# Mutations in a minibinder directed at ribonuclease VapC

The target is ribonuclease VapC.

Target sequence: MIVDTSALFAILLHEPEGLRFRSLIAKAHTPRISAGSVVELQAVLTRRFNGELDDEADELLAASRLVIVPVTGDQALIGREAYRRYGIGTGHRANLNFGDCFAYALARATGEPLLFKGDDFTHTDVPRVIG

Starting binder sequence: PSPLERRANAIFDNFSGEESLAEATKVFKALFERLLRKIRAARAAGEPQAVVEKYKSHQRALFRLFRTLGVDQSPAALARIKRELGALIRANPD

Predicted complex (target, then binder):
């Protein structure tokens, strides 16, 4: 299971999907997150929330058993192609941003399904976590 | 009790599975948004850091209760969550 930052924000913001996502992460044998997605998490926490959720994010990361996976050269090439195909400005309905490409790349590199909120990754070729 | 506390009590007094989780999540989200508004208003008004920190401590407590609800729905856990959520609602009126 690969965890996108959108799934973590669903938990942090008490969204309808939040408890289901927390349960899925807790039940996963080895839940993984891209190192790029960890940096994206803080970028959003700072820019959109002015640090208001930093304590909760720290607690979530400490409790979640997320394995932080380095961004490899192979993942960088996958993410680059993902942006070329699905990125903002391409006209593709997936409309992936910079941060989305790290989660996409790790999911493609591992063949594991992606846990995310919303529809953006639904319009790509990565499978969604079911449950 | 306030409207939000009445909603919380109704949900936890008759708690039954995923529908109750979804309704409880709406109560948690409403209080979370209220606490964010209070933090932002206190900062904008230049209130003492102790006031801001009080609201932030309530936000952390709410987040921990939400985590507990997600992993433990035993009658004892639900009773504790109901009690502590009610206290947070009363301490933070709209």
């Amino acid at each position: 299971m690969i965890v996108d930052t959108s799934a973590l924000f669903a938990i942090l913001l008490h969204e309808p999907e939040g408890l289901r996502f927390r349960s899925l992460i807790a039940k996963a044998h080895t839940p993984r997150i891209s190192a790029g997605s960890v940096v994206e998490l803080q970028a959003v926490l700072t820019r959109r929330f002015n640090g208001e959720l930093d304590d909760e994010a720290d607690e979530l990361l400490a409790a979640s058993r997320l394995v932080i996976v380095p961004v490899t050269g192979d993942q960088a090439l996958i993410g680059r192609e993902a942006y070329r195909r699905y990125g903002i400005g391409t006209g593709h309905r997936a409309n992936l941003n910079f941060g989305d490409c790290f989660a996409y790349a790790l999911a493609r590199a591992t063949g594991e399904p992606l846990l995310f909120k919303g529809d953006d990754f639904t319009h790509t070729d990565v499978p969604r976590v079911i449950g | 009790p306030s409207p939000l506390e009445r909603r919380a009590n109704a949900i936890f007094d008759n708690f039954s599975g995923e529908e109750s989780l979804a309704e409880a999540t709406k109560v948690f989200k409403a209080l979370f948004e209220r606490l964010l508004r209070k933090i932002r208003a206190a900062r904008a008004a230049g209130e003492p850091q102790a006031v801001v920190e009080k609201y932030k401590s309530h936000q952390r407590a709410l987040f921990r209760l939400f985590r507990t609800l997600g992993v433990d729905q035993s009658p004892a856990a639900l009773a504790r969550i109901k009690r502590e959520l009610g206290a947070l609602i009363r301490a933070n009126p709209d």

All structures and binding effects described here, however plausible, are computed predictions rather than measurements.

## The His14 loop and Arg22 of the target

Benchmarked against the starting design, the Phe32Val+Leu69Tyr variant ranks lower for predicted binding. In binder helix 2, Phe32 rests against target Leu13, His14 and Leu53, and the shorter valine no longer reaches Leu53. In helix 3, Tyr69 keeps the leucine's contact with target Leu19 and adds a hydrogen bond from its backbone to Arg22. Binder Lys29 also loses its hydrogen bond to the target's Leu13 backbone. Neither mutation can be singled out, and the starting sequence remains the working design.

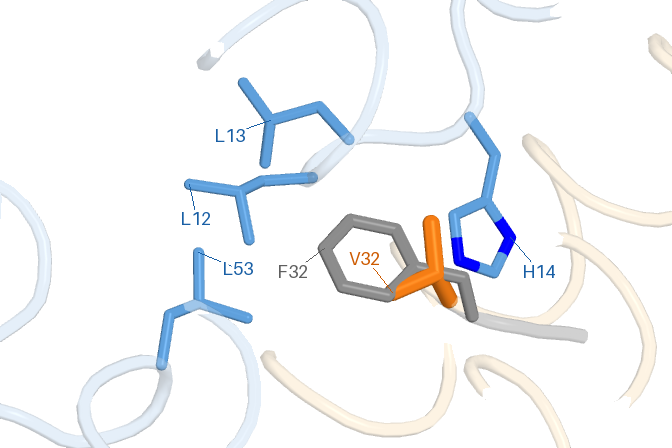
Phe32Val beside target Leu12, Leu13, His14 and Leu53, with the old side chain in gray, the new one in orange and target residues in blue. Each close-up shows one of several predicted models, with close polar atoms joined by dashes; some don't hold up in repeat predictions, and the text doesn't count them.

The Gln59Trp+Arg67Tyr variant's predicted grip is far looser than before, and no reliable bound arrangement emerges. In helix 3, Gln59 hydrogen-bonds to the backbone of target Glu52, while Arg67 lies against target Arg22. Rigid aromatic rings may fit poorly at one or both sites, though there are no new contacts to confirm this.

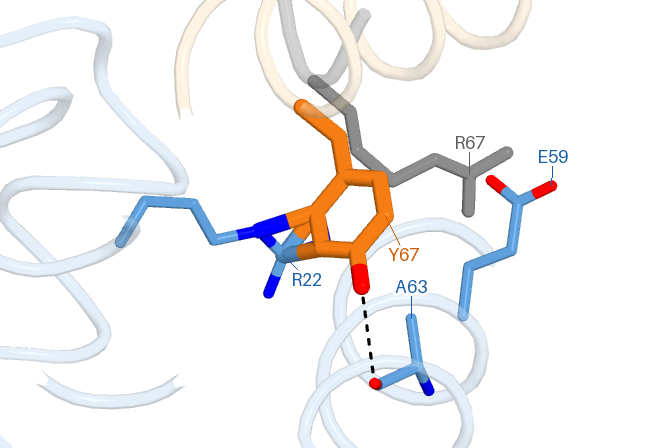
Arg67Tyr with target Arg22, Glu59 and Ala63.

Thr25Arg+Phe32His merits attention because it is predicted to improve binding. Thr25, in helix 2, only grazes the target. Arginine extends along the target's His14, Glu15 and Pro16 loop and hydrogen-bonds to the His14 backbone, while His32 keeps only the His14 contact. Reaching the loop plausibly outweighs the lost hydrophobic contacts, but the mutations are not tested separately. Both enter the working design.

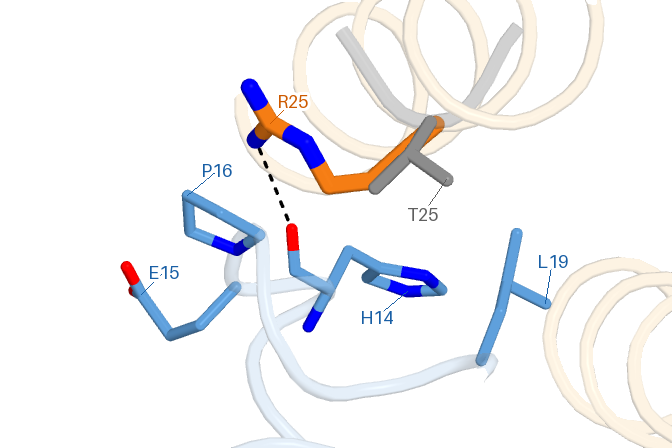
Thr25Arg with target His14, Glu15, Pro16 and Leu19.

## Around target Leu19 and Ile11, and binder helix 1

Should Leu21Lys+Leu69Ala be adopted, the target is expected to be held far more weakly. The two binder leucines, from helices 2 and 3, both touch target Leu19, and the variant yields no dependable complex. A charge at one position and a short side chain at the other probably strip away this hydrophobic cover.

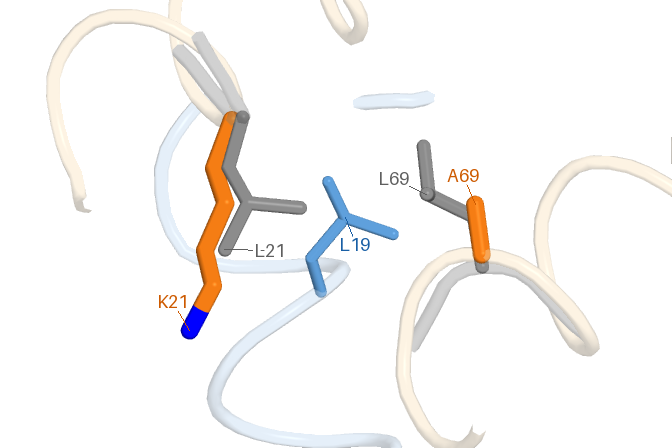
Leu21Lys+Leu69Ala near target Leu19, with the variant overlaid on the earlier design's pose.

Compared with the working design, the Ala10Arg variant ranks about equally for predicted binding. This helix 1 position makes no lasting target contact with either side chain, which likely explains the indifference. Ala10 stays.

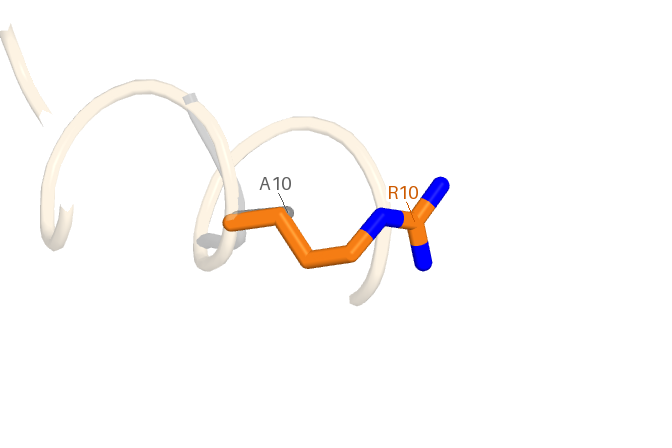
Ala10Arg, with no target residue close enough to be drawn.

The Phe28His+Phe66Asn variant's modelled hold is much looser, and its placement on the target is uncertain. Binder Phe28 in helix 2 leans on target His14, and Phe66 in helix 3 covers Ile11, His14, Gly18 and Leu19. Smaller, more polar side chains would presumably cover this largely nonpolar surface less well.

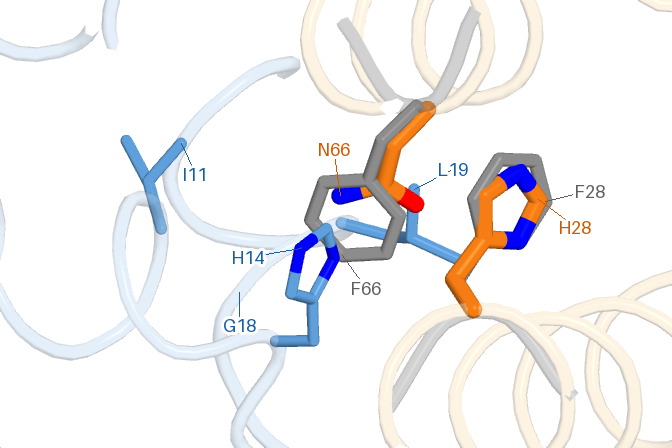
Phe28His+Phe66Asn overlaid on the earlier design's pose, with target Ile11, His14, Gly18 and Leu19.

Arg43Ala+Phe63Met is notable because it sharply impairs predicted binding, leaving no trustworthy bound model. Arg43, in helix 2, only brushes target Glu52, whereas Phe63, in helix 3, sits among Ile11, Leu12, Glu56 and Leu60. Trading that ring for flexible methionine is the likelier cause, though it is not isolated.

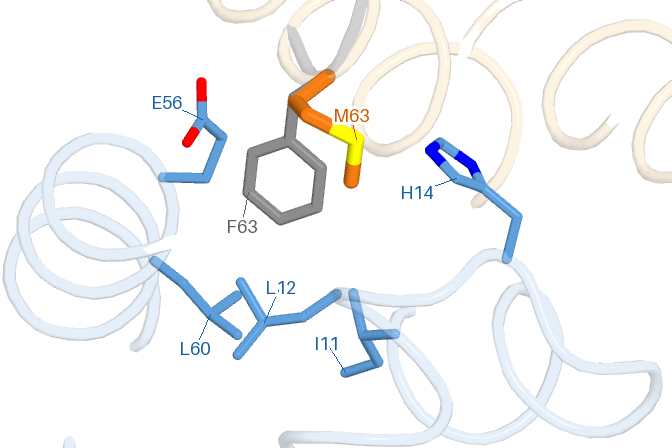
Phe63Met overlaid on the earlier design's pose, with target Ile11, Leu12, His14, Glu56 and Leu60.

## Binder helix 3 and its neighbors

Should Arg67Leu be adopted, the target is predicted to be held more tightly. Binder Arg67 forms a salt bridge with target Glu59 but also brings its positive charge close to target Arg22. Leucine gives up the bridge while keeping the contacts with Arg22 and Leu60 and the hydrogen bond from its own backbone to Arg22. Binder Phe63 and Arg64 also settle against Glu59. Relief of charge repulsion, with nonpolar contact preserved, probably explains the gain. Leu67 joins the working design.

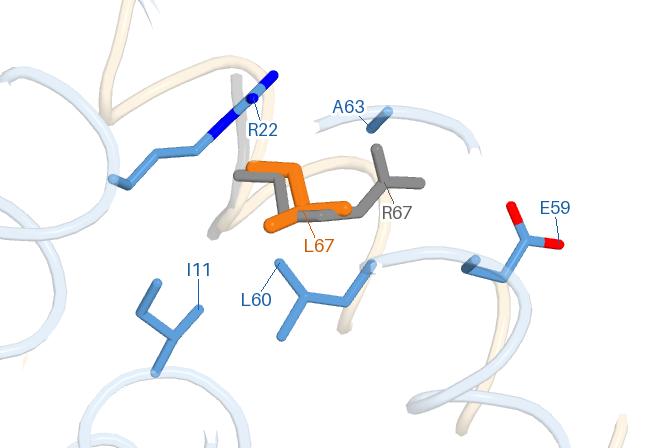
Arg67Leu with target Ile11, Arg22, Glu59, Leu60 and Ala63.

Set against this new working design, the Arg25Gln+Phe63Lys variant ranks lower for predicted binding. Binder Gln25 preserves arginine's loop contacts. Lys63 hydrogen-bonds to target His14 and the Ile11 and Leu12 backbones and forms a salt bridge with Glu56, but loses the ring's close fit against Ile11, Leu12, Glu59 and Leu60. Polar bonds may be poor compensation for burying a charge here, although Gln25 could also contribute.

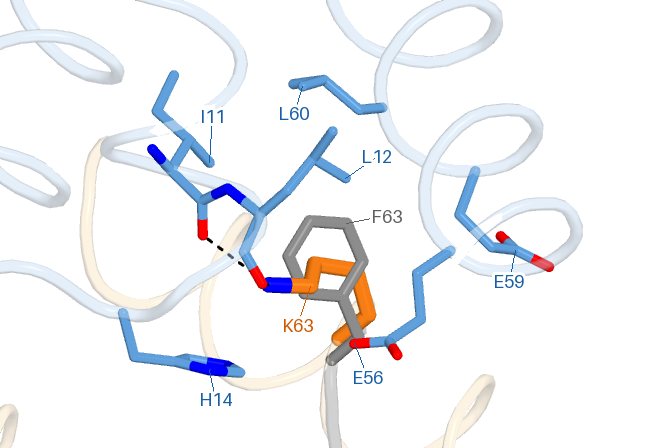
Phe63Lys with target Ile11, Leu12, His14, Glu56, Glu59 and Leu60.

The Leu21Phe+Lys56Glu variant's computed grip is far looser than before, with no credible docked structure. Binder Leu21 contacts target Leu19, and binder Lys56, in helix 3, lies at the fringe of Asp55 and Glu56. Phenylalanine may crowd the first site, glutamate may be repelled by the second, or both.

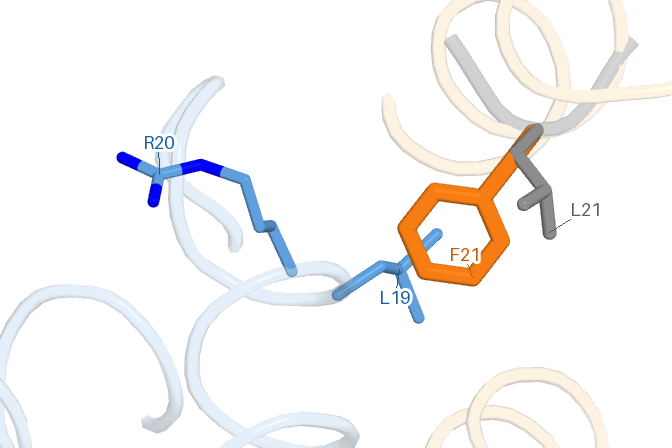
Leu21Phe overlaid on the earlier design's pose, with target Leu19 and Arg20.

Phe66Ala+Leu67Gly is instructive because it greatly impairs predicted binding. Binder Ala66 loses target Ile11 and Leu19 and scarcely reaches His14. Gly67 loses Leu60 and the hydrogen bond to Arg22, and binder Val71 also parts from Arg22. The truncations probably hollow out the interface, and glycine may loosen the helix as well.

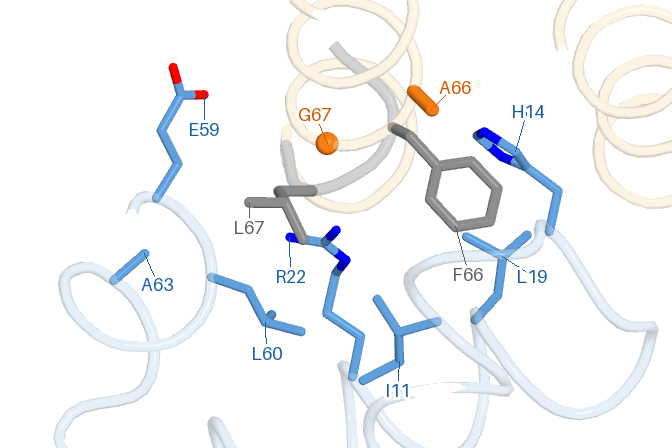
Phe66Ala+Leu67Gly with target Ile11, His14, Leu19, Arg22, Glu59, Leu60 and Ala63.

## The target loop and the acidic helix

With Lys29Arg in place, the target is expected to be held about equally tightly. Either side chain at this helix 2 position hydrogen-bonds to the backbone of target Leu13 and lies against His14, so the two long, basic residues appear interchangeable. Lys29 is retained.

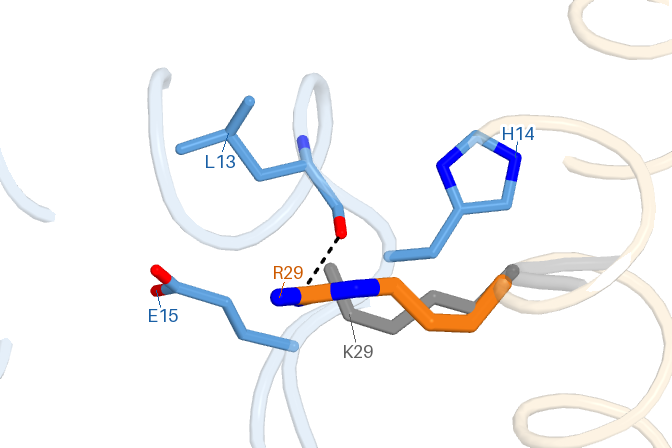
Lys29Arg with target Leu13, His14 and Glu15.

Benchmarked against the working design, the Arg64Asn variant ranks about level for predicted binding. In helix 3, a salt bridge and close contact with target Glu59 give way to a hydrogen bond to the same residue. A neutral polar partner seems sufficient, but offers no advantage, and Arg64 stays.

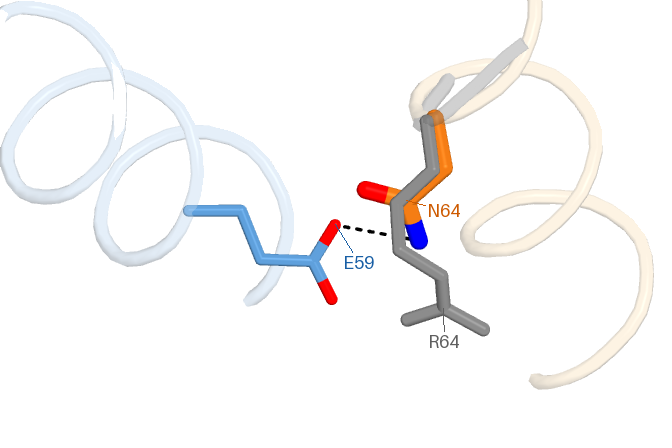
Arg64Asn with target Glu59.

The Arg25Tyr+His32Lys variant's predicted grip is looser than before. Binder Tyr25 still touches target Glu15 and Pro16 but loses His14, including the hydrogen bond to its backbone. Lys32 keeps His14 and adds Leu13. The missing loop bond is a plausible cause, though the lysine cannot be excluded.

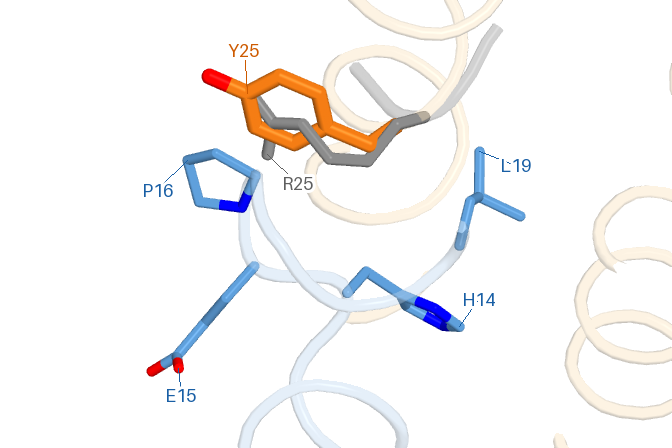
Arg25Tyr with target His14, Glu15, Pro16 and Leu19.

Phe66Asn on its own is informative because it severely impairs predicted binding. Asparagine keeps target His14 but loses Ile11 and Leu19, suggesting that the binder needs a large nonpolar group to span them. This mutation could by itself account for the earlier result with Phe28His+Phe66Asn, so the importance of Phe28 remains open.

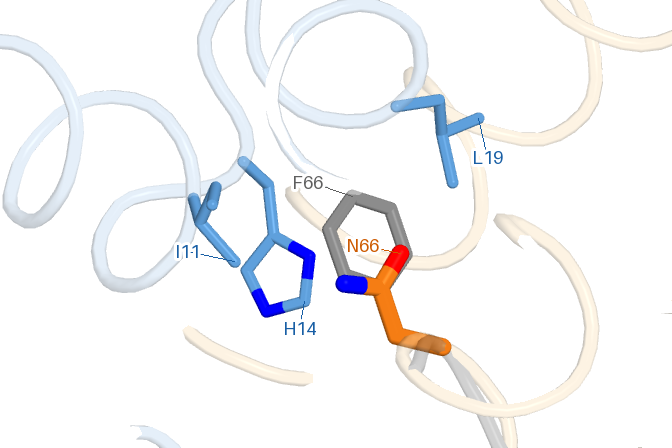
Phe66Asn with target Ile11, His14 and Leu19.

Should Lys29Arg+Leu67Pro be adopted, the target is predicted to be held far more weakly. Binder Pro67 still touches target Arg22 but loses the hydrogen bond to it and the contact with Leu60. In helix 2, Arg29 and Arg25 both lose their hydrogen bonds to the target backbone. Since Lys29Arg alone is neutral, proline is the probable cause, perhaps by distorting helix 3 and shifting the whole binding face.

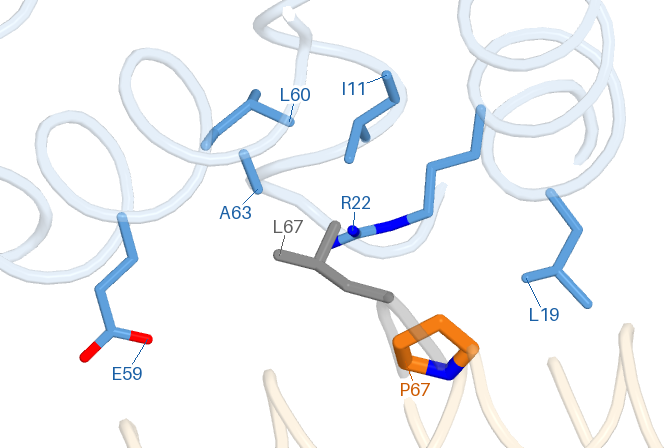
Leu67Pro with target Ile11, Leu19, Arg22, Glu59, Leu60 and Ala63.

Relative to the working design, the Arg40Thr variant ranks about the same for predicted binding. Threonine at this helix 2 position loses the salt bridge to target Glu52 and makes no persistent contact. Binder Arg43 forms a bridge to Glu52 instead, which may offset the loss. Arg40 is kept.

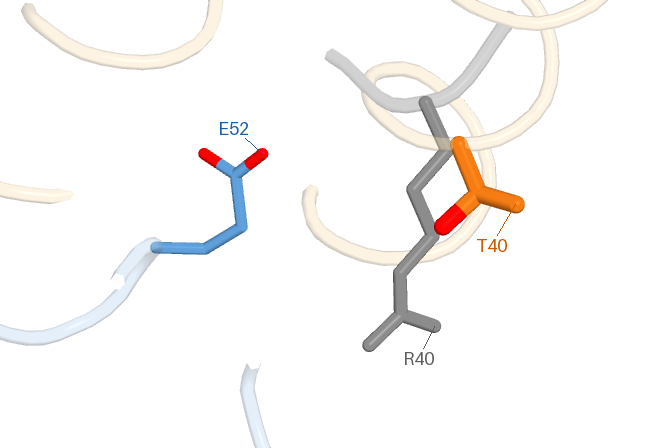
Arg40Thr with target Glu52.

## The complete interface

The best design carries Thr25Arg+Phe32His+Arg67Leu. Its predicted binding is far better than that of the starting design, and its interface is modelled with confidence.

Final binder sequence: PSPLERRANAIFDNFSGEESLAEARKVFKALHERLLRKIRAARAAGEPQAVVEKYKSHQRALFRLFLTLGVDQSPAALARIKRELGALIRANPD

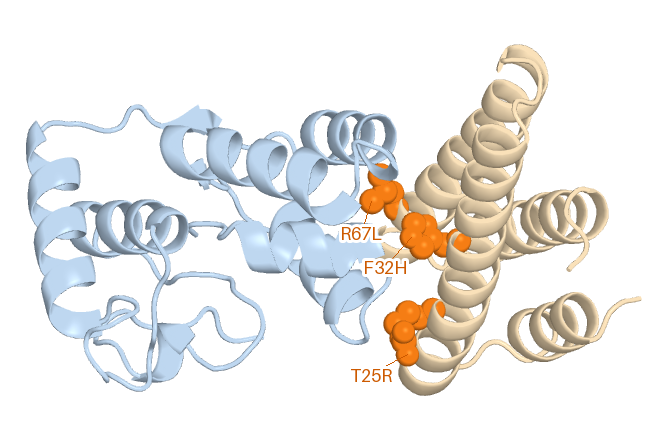
The final complex, with the target in pale blue, the binder in pale orange and side chains that differ from the start as orange spheres.

The predictions favor a binder that covers the target's hydrophobic patch of Ile11, Leu12, Leu19 and Leu60. The clearest requirement is a large nonpolar side chain at binder position 66, here phenylalanine. Paired mutations also point to keeping Phe63 and the leucines at 21 and 69. At position 67, beside target Arg22, leucine is preferred to arginine.

Along the target's Leu13 to Pro16 stretch, the predictions favor long side chains that hydrogen-bond to the backbone: arginine at binder position 25, accompanied by His32, and lysine or arginine at 29. Binder Arg40, Arg60 and Arg64 pair with target Glu52, Asp55 and Glu59, respectively, although the bridges from 40 and 64 can each be given up with little predicted effect.

The changes to avoid are small or polar residues over the hydrophobic patch, positive charge next to target Arg22, and probably proline or glycine at position 67. On evidence from paired mutations only, new aromatic rings at binder positions 21, 25, 59, 67 and 69 and an acidic residue at 56 also call for caution.